# Antibody variants against a BolA/IbaG family protein

The target was the BolA/IbaG family iron-sulfur metabolism protein of Buchnera aphidicola.

Target sequence: MKKIIKSLLLKAIPLKKVYIKGDDYHLIIIAIGKIFINKNERERQQKIYSPLKTLILSNKIHALTIETYSPKEWEEYEKKNKI

Starting Fv, numbered sequentially along each chain: VH: QVQLVQSGAEVKKPGSSVKVSCKASGYSITRSEMHWVRQAPGQGLEWIGYIKPVKGKIEYNQKFKDKATITADESTNTAYMELSSLRSEDTAVYYCARLSFYSSYWGQGTLVTVSS VL: DIQMTQSPSTLSASVGDRVTITCSASSSITFLHWYQQKPGKAPKLLIYTVSNLASGVPARFSGSGSGTEFTLTISSLQPDDFATYYCHQDSSAPWTFGQGTKVEVK

Co-folded model of the target and the binder:
Amino acid sequence: MKKIIKSLLLKAIPLKKVYIKGDDYHLIIIAIGKIFINKNERERQQKIYSPLKTLILSNKIHALTIETYSPKEWEEYEKKNKI
Amino acid sequence: QVQLVQSGAEVKKPGSSVKVSCKASGYSITRSEMHWVRQAPGQGLEWIGYIKPVKGKIEYNQKFKDKATITADESTNTAYMELSSLRSEDTAVYYCARLSFYSSYWGQGTLVTVSS
Amino acid sequence: DIQMTQSPSTLSASVGDRVTITCSASSSITFLHWYQQKPGKAPKLLIYTVSNLASGVPARFSGSGSGTEFTLTISSLQPDDFATYYCHQDSSAPWTFGQGTKVEVK
Repeated sequence: MKKIIKSLLLKAIPLKKVYIKGDDYHLIIIAIGKIFINKNERERQQKIYSPLKTLILSNKIHALTIETYSPKEWEEYEKKNKI
Repeated sequence: QVQLVQSGAEVKKPGSSVKVSCKASGYSITRSEMHWVRQAPGQGLEWIGYIKPVKGKIEYNQKFKDKATITADESTNTAYMELSSLRSEDTAVYYCARLSFYSSYWGQGTLVTVSS
Repeated sequence: DIQMTQSPSTLSASVGDRVTITCSASSSITFLHWYQQKPGKAPKLLIYTVSNLASGVPARFSGSGSGTEFTLTISSLQPDDFATYYCHQDSSAPWTFGQGTKVEVK
């Protein structure tokens, strides 16, 4: 499941990096890319959700948390959280 | 089985404060938006603000920025909203809600009554 | 702030009726949602982003519109559908709701 989601996202969206955490019940998608610059949270979430819509509607994804970062935002997040 | 369970109803005097809790289960509040919405008796819904703990992001409706303080305790998976300098027009049901653009889960609501 | 105006404020209908509720935004928005609320209960999401049914919502509910004008339609009203309906925008902070439309028994 995680490998399929990563492939779908990287094919559909010009992302720098994708991390997928969690388990079959609760997936967390962390997406990093310049595409998120000057986008509000709803616009960002829609860009990630759209390629995955079929999986979500078919109940193959039970619960989903979407996190998005510009490259600058990700750099600051990593400094704080030692990732 | 996402659930949001809020603290019980409160009766408060004008000028006092109240802190409403919202305990989440079935997910971690760390990486999700937790919103607060109020509804005065017989009235519509008003958005107060939200917190997204992982980004350190808190955003308030300007109307409420001097009234409400939103916090979260990730170790107990609980969000809080404190209302200060209570007035009678602050009488309302206060909801916490996990809102994403495609789904919503709401607490049961907490009635805060402000009366002399 | 983006003001959301619903019409009508109250609507009397019978089971089986086609019900239409409109929502007008003071400026153009992209993310418009519809909620159902029954007395003493929290709101329930029906439609997200104009036209997408939320999980578990019956197909008799539909949404349409763009720009500043949006519509919620119930194709054949059922007893469970008597409630108050709110439109909601989260395109621009502060996020705002319409004043509500009460659908009640004729």

All structures and binding effects here were computed rather than measured, and may be mistaken.

## The helix and the neighboring strand

The first variant carried VH F101Y in CDR-H3, where the phenylalanine lay against Q45, Q46 and Y49 of a target helix. Predicted binding was much stronger, and this became the reference. The tyrosine kept that packing and added hydrogen bonds to Q46 and, through its backbone, to Q45, although VL Y48 lost its bond to target Y49. A ring with a polar tip probably suited this glutamine-lined surface.

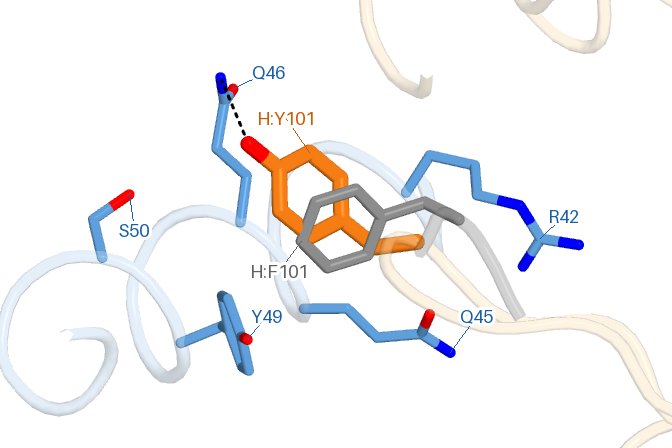
VH F101Y beside target Q45, Q46 and Y49, with the old side chain gray, the new one orange and target residues blue. Here and below, any dashes link polar atoms that lie close in one sampled model; the text goes by what most predictions agree on, which may be fewer bonds.

In CDR-H2, VH K52V replaced a lysine that formed a salt bridge with target E41. The ranking hardly moved, and the lysine stayed. Valine made no lasting contact, while VH E33 gained a hydrogen bond to target Q45. The bridge seemed to be worth little, as is common for ion pairs that compete with water.

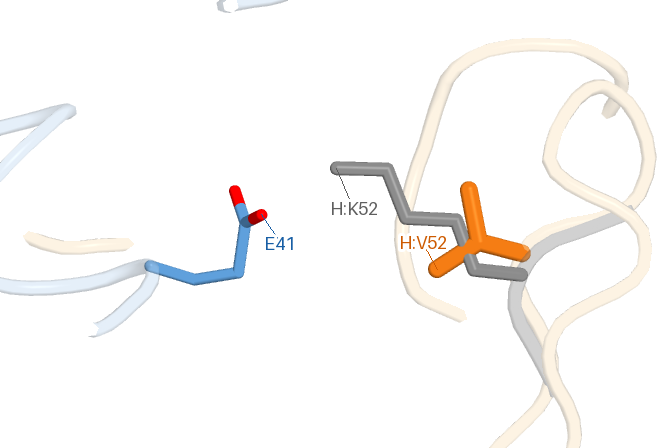
VH K52V with target E41.

VH Y102D changed a CDR-H3 tyrosine that rested on target Y49 and L64 and hydrogen-bonded to the L64 backbone. The calculation disfavored it. Aspartate touched and bonded to Y49 but was apparently too short to reach L64 on the strand. The salt bridges from VH E33 to target R42 and from VH K55 to target E41 also went, despite new contacts elsewhere.

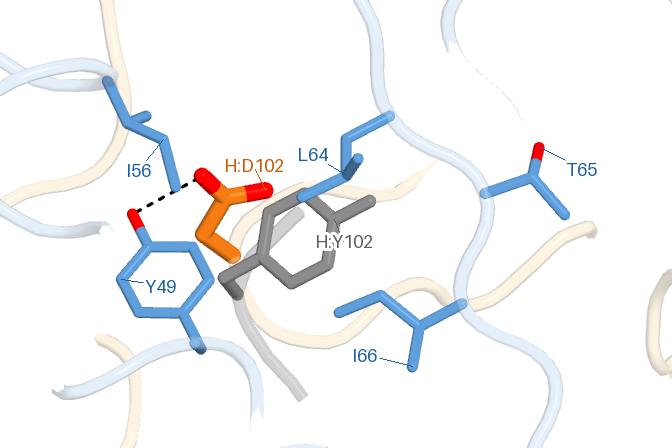
VH Y102D with target Y49 and L64.

VH Y102L put leucine in place of the same bridging tyrosine. This variant ranked far worse. Leucine settled against target Y49 and I56, leaving L64, and VH E33 again lost target R42. Hydrophobic bulk alone seemed a poor substitute for a long ring spanning helix and strand.

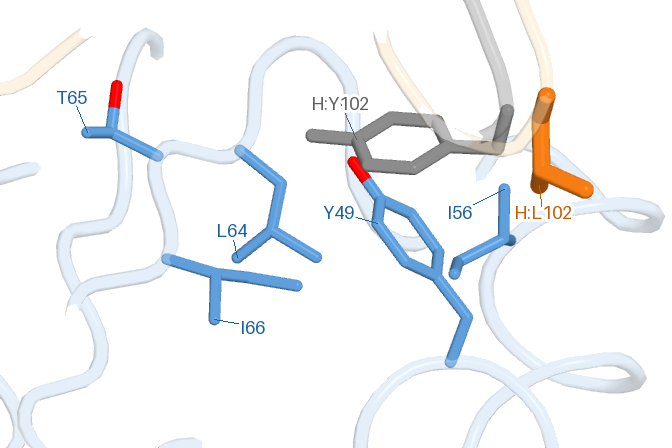
VH Y102L with target Y49, I56 and L64.

VL Y48V altered a framework tyrosine that now only grazed target Y49 and K53. Predicted binding fell sharply. Valine made no stable contact, and the losses spread across the interface: VH E33 to target R42, VH R98 to target T65, and the VH Y101 backbone to target Q45. The ring may have been supporting the neighboring VH loops.

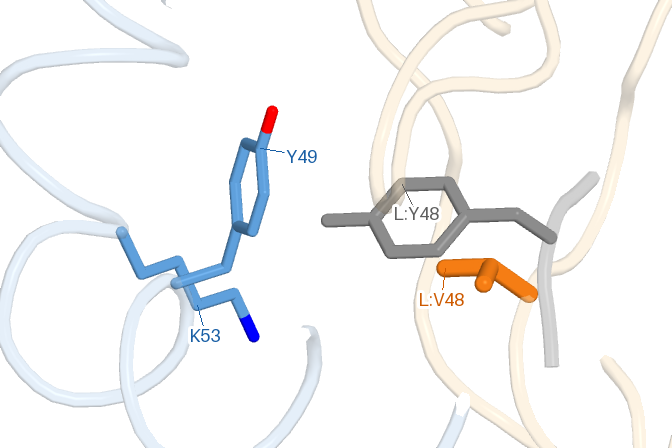
VL Y48V with target Y49 and K53.

## Around target E41 and Y49

VH K52Y exchanged the lysine paired with target E41 for tyrosine. It ranked better and became the reference. The ring packed against E41, and its broad face plausibly covered the glutamate's methylenes more usefully than the salt bridge had served. VH Y101 lost its hydrogen bond to target Q46, so that bond was evidently not essential.

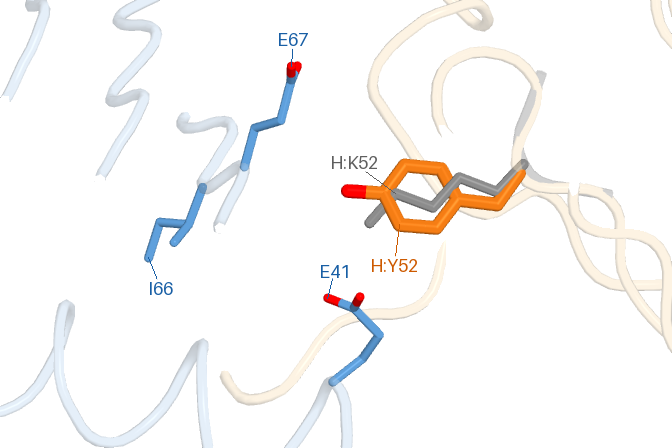
VH K52Y with target E41, I66 and E67.

VH Y52H then shrank the ring lying on target E41. Predicted binding was weaker. Histidine held no persistent contact, VH V54 came off target E67, and the VH L99 backbone lost its bond to target R42. The smaller ring probably could not fill the space.

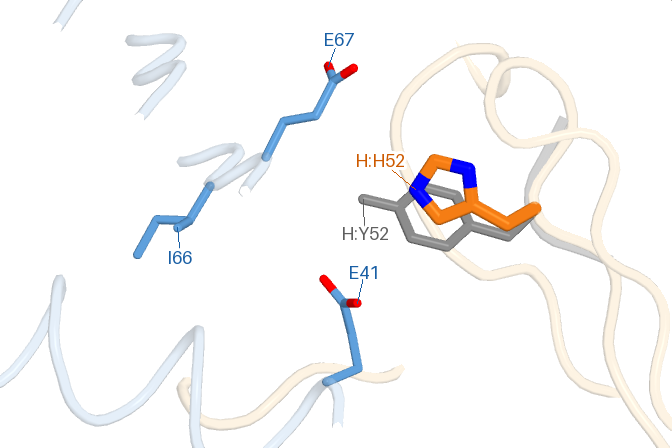
VH Y52H with target E41 and E67.

VL Y48F removed only the hydroxyl from the tyrosine at the fringe of target Y49 and K53. The calculation was indifferent, and tyrosine was kept. Phenylalanine packed on Y49. Taken with the valine result, this suggested that the ring mattered and the hydroxyl did not.

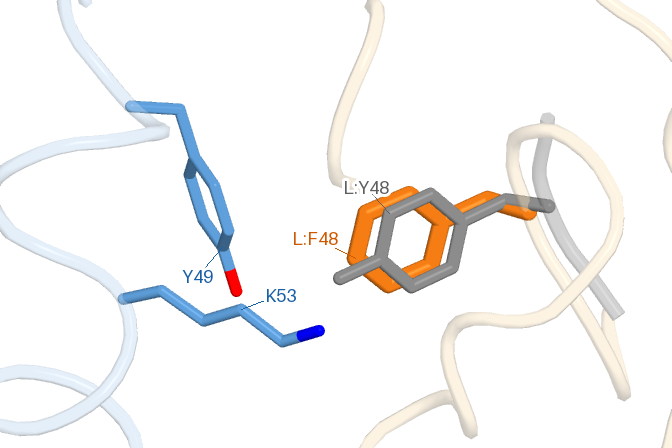
VL Y48F with target Y49 and K53.

## CDR-H3 and CDR-H2

VH R98N shortened a CDR-H3 arginine that hydrogen-bonded to target T65 and the backbone of target L64. It ranked about level with the reference and was not adopted. Asparagine lost these bonds without replacing them, so they probably offered little net gain over bonds to water.

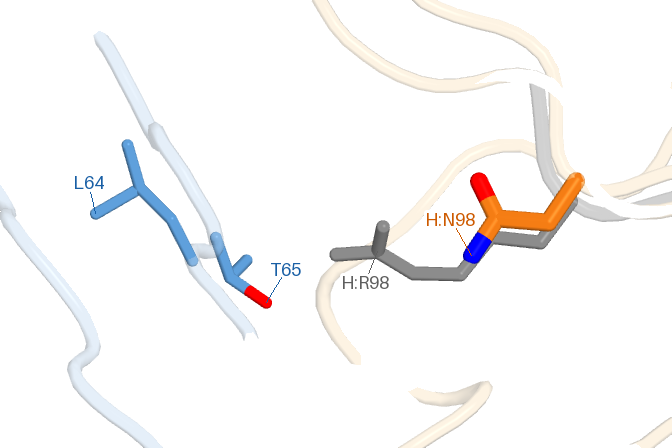
VH R98N with target L64 and T65.

VH S100N enlarged a serine that only brushed target R42 and Q45. Predicted binding was essentially unchanged, and serine remained. Asparagine skimmed the same residues and target L64, while VH Y101 regained its bond to target Q46. The amide apparently found no firm partner.

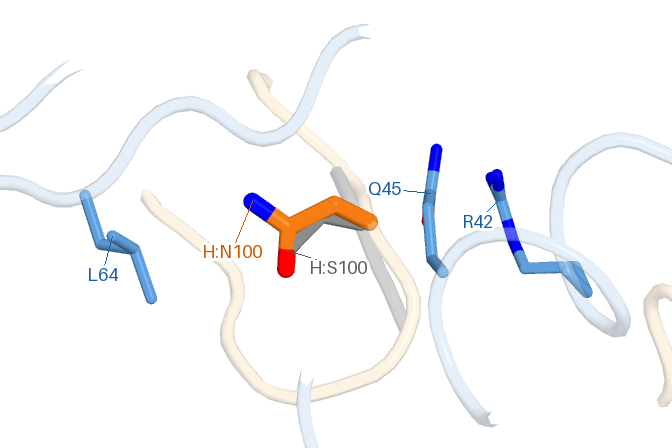
VH S100N with target R42, Q45 and L64.

VH Y101W placed a larger ring where tyrosine packed on target Q45, Q46 and Y49 and bonded to Q45 through its backbone. The calculation strongly disfavored it. Tryptophan touched the same residues but lost the backbone bond. The indole may have been too wide to let the loop sit properly on the helix.

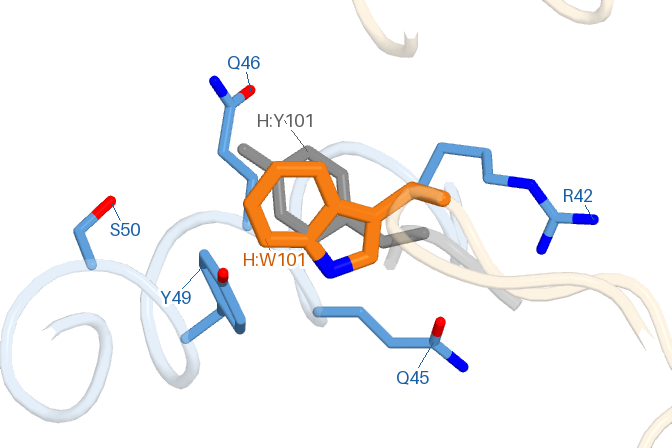
VH Y101W with target Q45, Q46 and Y49.

With VH Y52E, an acid replaced the ring on target E41. Predicted binding became much weaker. The glutamate made no sustained contact, and VH V54 left target E67. Repulsion from these target acids likely compounded the loss of packing.

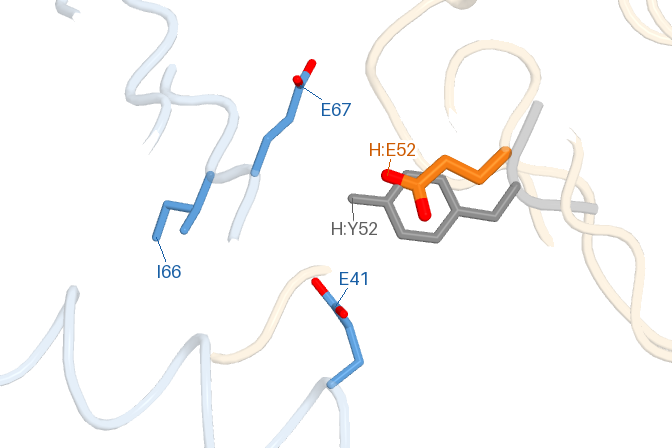
VH Y52E with target E41 and E67.

The next variant combined VH Y52R and VH R98L, replacing the tyrosine on target E41 and the arginine bonded to target L64 and T65. The pair ranked worse. VH R52 packed and formed a salt bridge with E41 and bonded to the target I66 backbone. VH L98 made no steady contact, though VH Y27 took over the bonds to L64 and T65, and VH L99 lost target R42. The earlier tolerance of VH R98N hinted that losing the tyrosine was the cost, but neither mutation was tested alone.

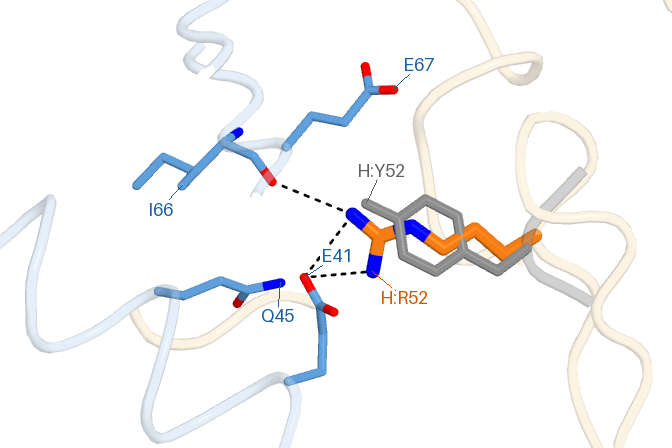
VH Y52R, from the variant also carrying VH R98L, with target E41 and I66.

VH L99F changed a leucine whose backbone hydrogen-bonded to target R42. The ranking stayed about the same, so leucine was retained. Phenylalanine had no lasting contact, VH K55 lost its bridge to target E41, and VH Y102 lost its bond to target L64 and its packing on target I66. New contacts from VH E33 to E41 and from VH Y101 to target Q46 may have compensated, but the contacts did not clearly explain the result.

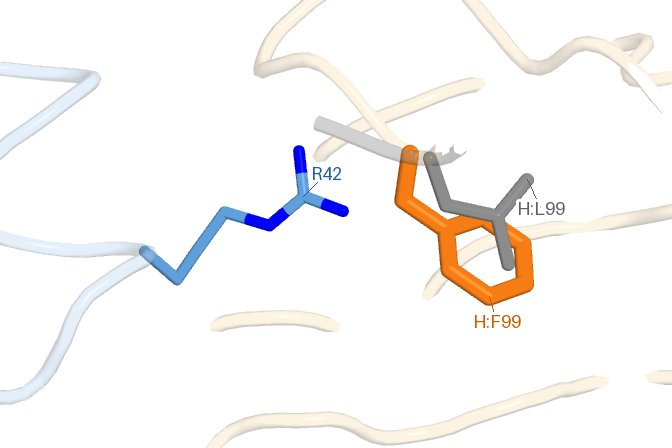
VH L99F with target R42.

## The target's strands and their surroundings

In CDR-H1, VH G26S added a side chain to a glycine lying loosely by target H26 and A63. It made no appreciable difference to predicted binding and was not kept. Serine sat just as loosely, suggesting a peripheral position.

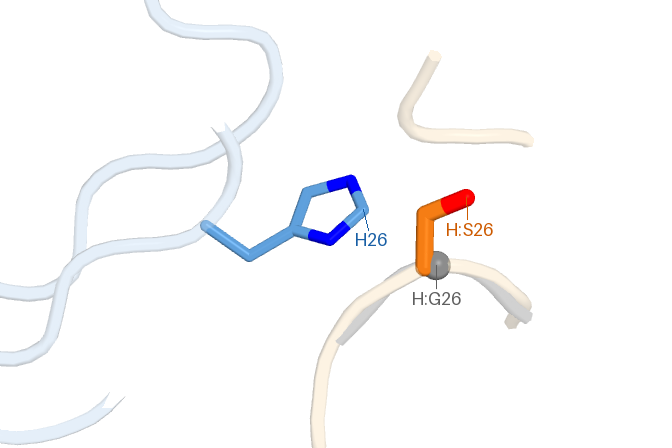
VH G26S with target H26.

VH Y102D was tried again in the reference containing VH Y52, where the CDR-H3 tyrosine packed on target Y49, L64 and I66 and bonded to the L64 backbone. Once more it ranked worse. Aspartate engaged only Y49, while VH E33 lost target R42, VH Y52 left target E41, and VH R98 lost its bond to L64. Removing this ring seemed to unsettle much of the interface.

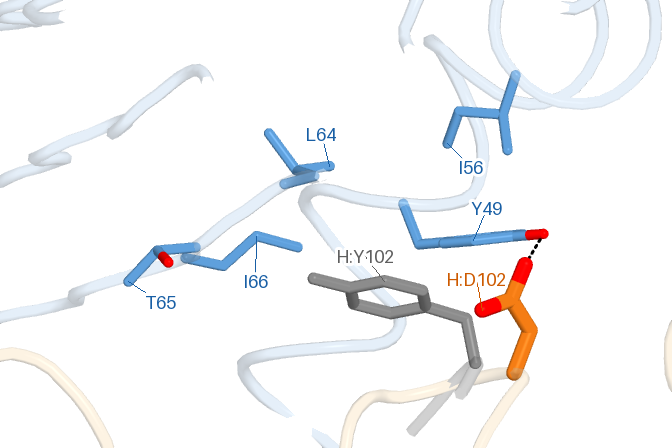
VH Y102D with target Y49, L64 and I66.

VH S32N in CDR-H1 came together with VH S100T in CDR-H3. The first serine barely reached target T65, and the second lay lightly by target R42 and Q45. The calculation favored the pair, which became the reference. VH N32 packed on and hydrogen-bonded to T65, whereas VH T100 remained marginal. VH Y101 recovered its bond to target Q46, and VH Y102 left target I66. The longer amide offered a plausible explanation, though the two contributions were not separated.

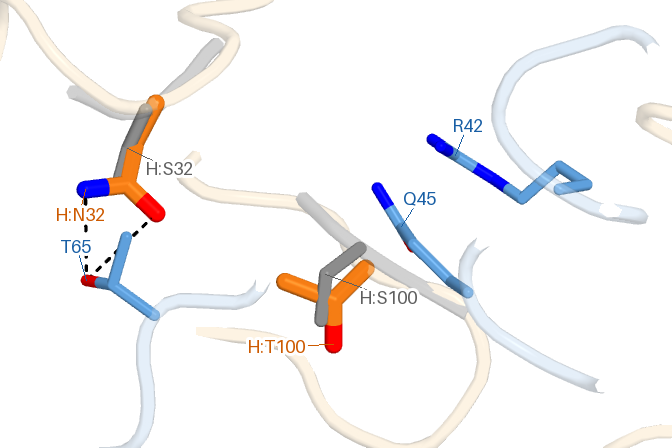
VH S32N and VH S100T with target R42, Q45 and T65.

VH Y52I substituted a branched aliphatic side chain for the ring on target E41. Predicted binding was far weaker. Isoleucine still packed on E41, and new polar contacts appeared, including a salt bridge from VH K57 to E41, but VH V54 lost target E67. That loss had also accompanied valine, histidine and glutamate here, so the tyrosine may have helped seat CDR-H2 against the strand.

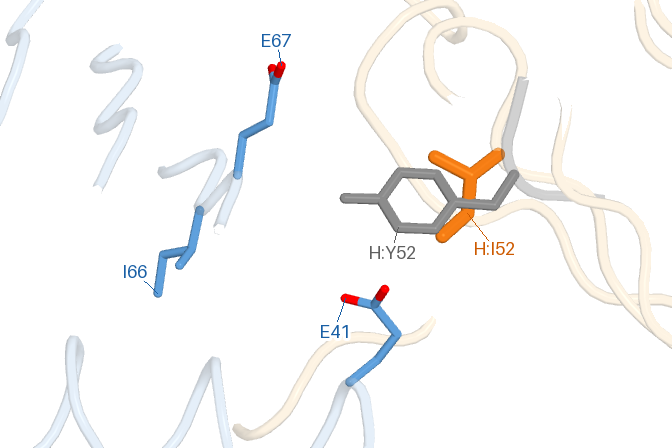
VH Y52I with target E41 and E67.

## What the predictions favor

The best design carried VH S32N, K52Y, S100T and F101Y with VL unchanged. It ranked far better than the start, and its interface was modelled with confidence.

Final sequence: VH: QVQLVQSGAEVKKPGSSVKVSCKASGYSITRNEMHWVRQAPGQGLEWIGYIYPVKGKIEYNQKFKDKATITADESTNTAYMELSSLRSEDTAVYYCARLTYYSSYWGQGTLVTVSS VL: DIQMTQSPSTLSASVGDRVTITCSASSSITFLHWYQQKPGKAPKLLIYTVSNLASGVPARFSGSGSGTEFTLTISSLQPDDFATYYCHQDSSAPWTFGQGTKVEVK

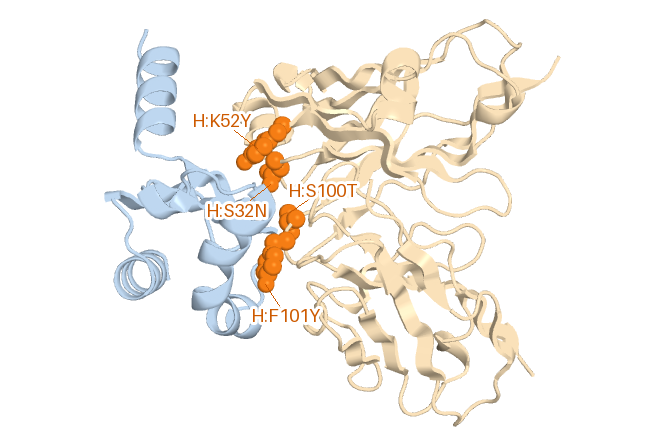
The final complex, with the target pale blue, the binder pale orange and the side chains that differ from the start as orange spheres.

The predictions favored tyrosines at the core of this interface: VH Y101 on target Q45, Q46 and Y49, VH Y102 between target Y49 and L64, and VH Y52 on target E41. VL 48 needed a ring, with tyrosine and phenylalanine ranking alike. Asparagine at VH 32, facing target T65, was favored in combination with threonine at VH 100.

Around this core, target R42 was held by VH E33, VL D90 and VL F31, target E67 paired with VH R31, and target E41 paired with VH K55. These binder residues were never mutated, but every variant that lost the VH E33 bridge to R42 ranked worse. VH 26, 98, 99 and 100 tolerated the single mutations tried.

The calculation argued against tryptophan at VH 101, aspartate or leucine at VH 102, valine at VL 48, and histidine, isoleucine or an acid at VH 52. Even beside a charged residue of this target, a well-fitted ring ranked better than a lysine salt bridge.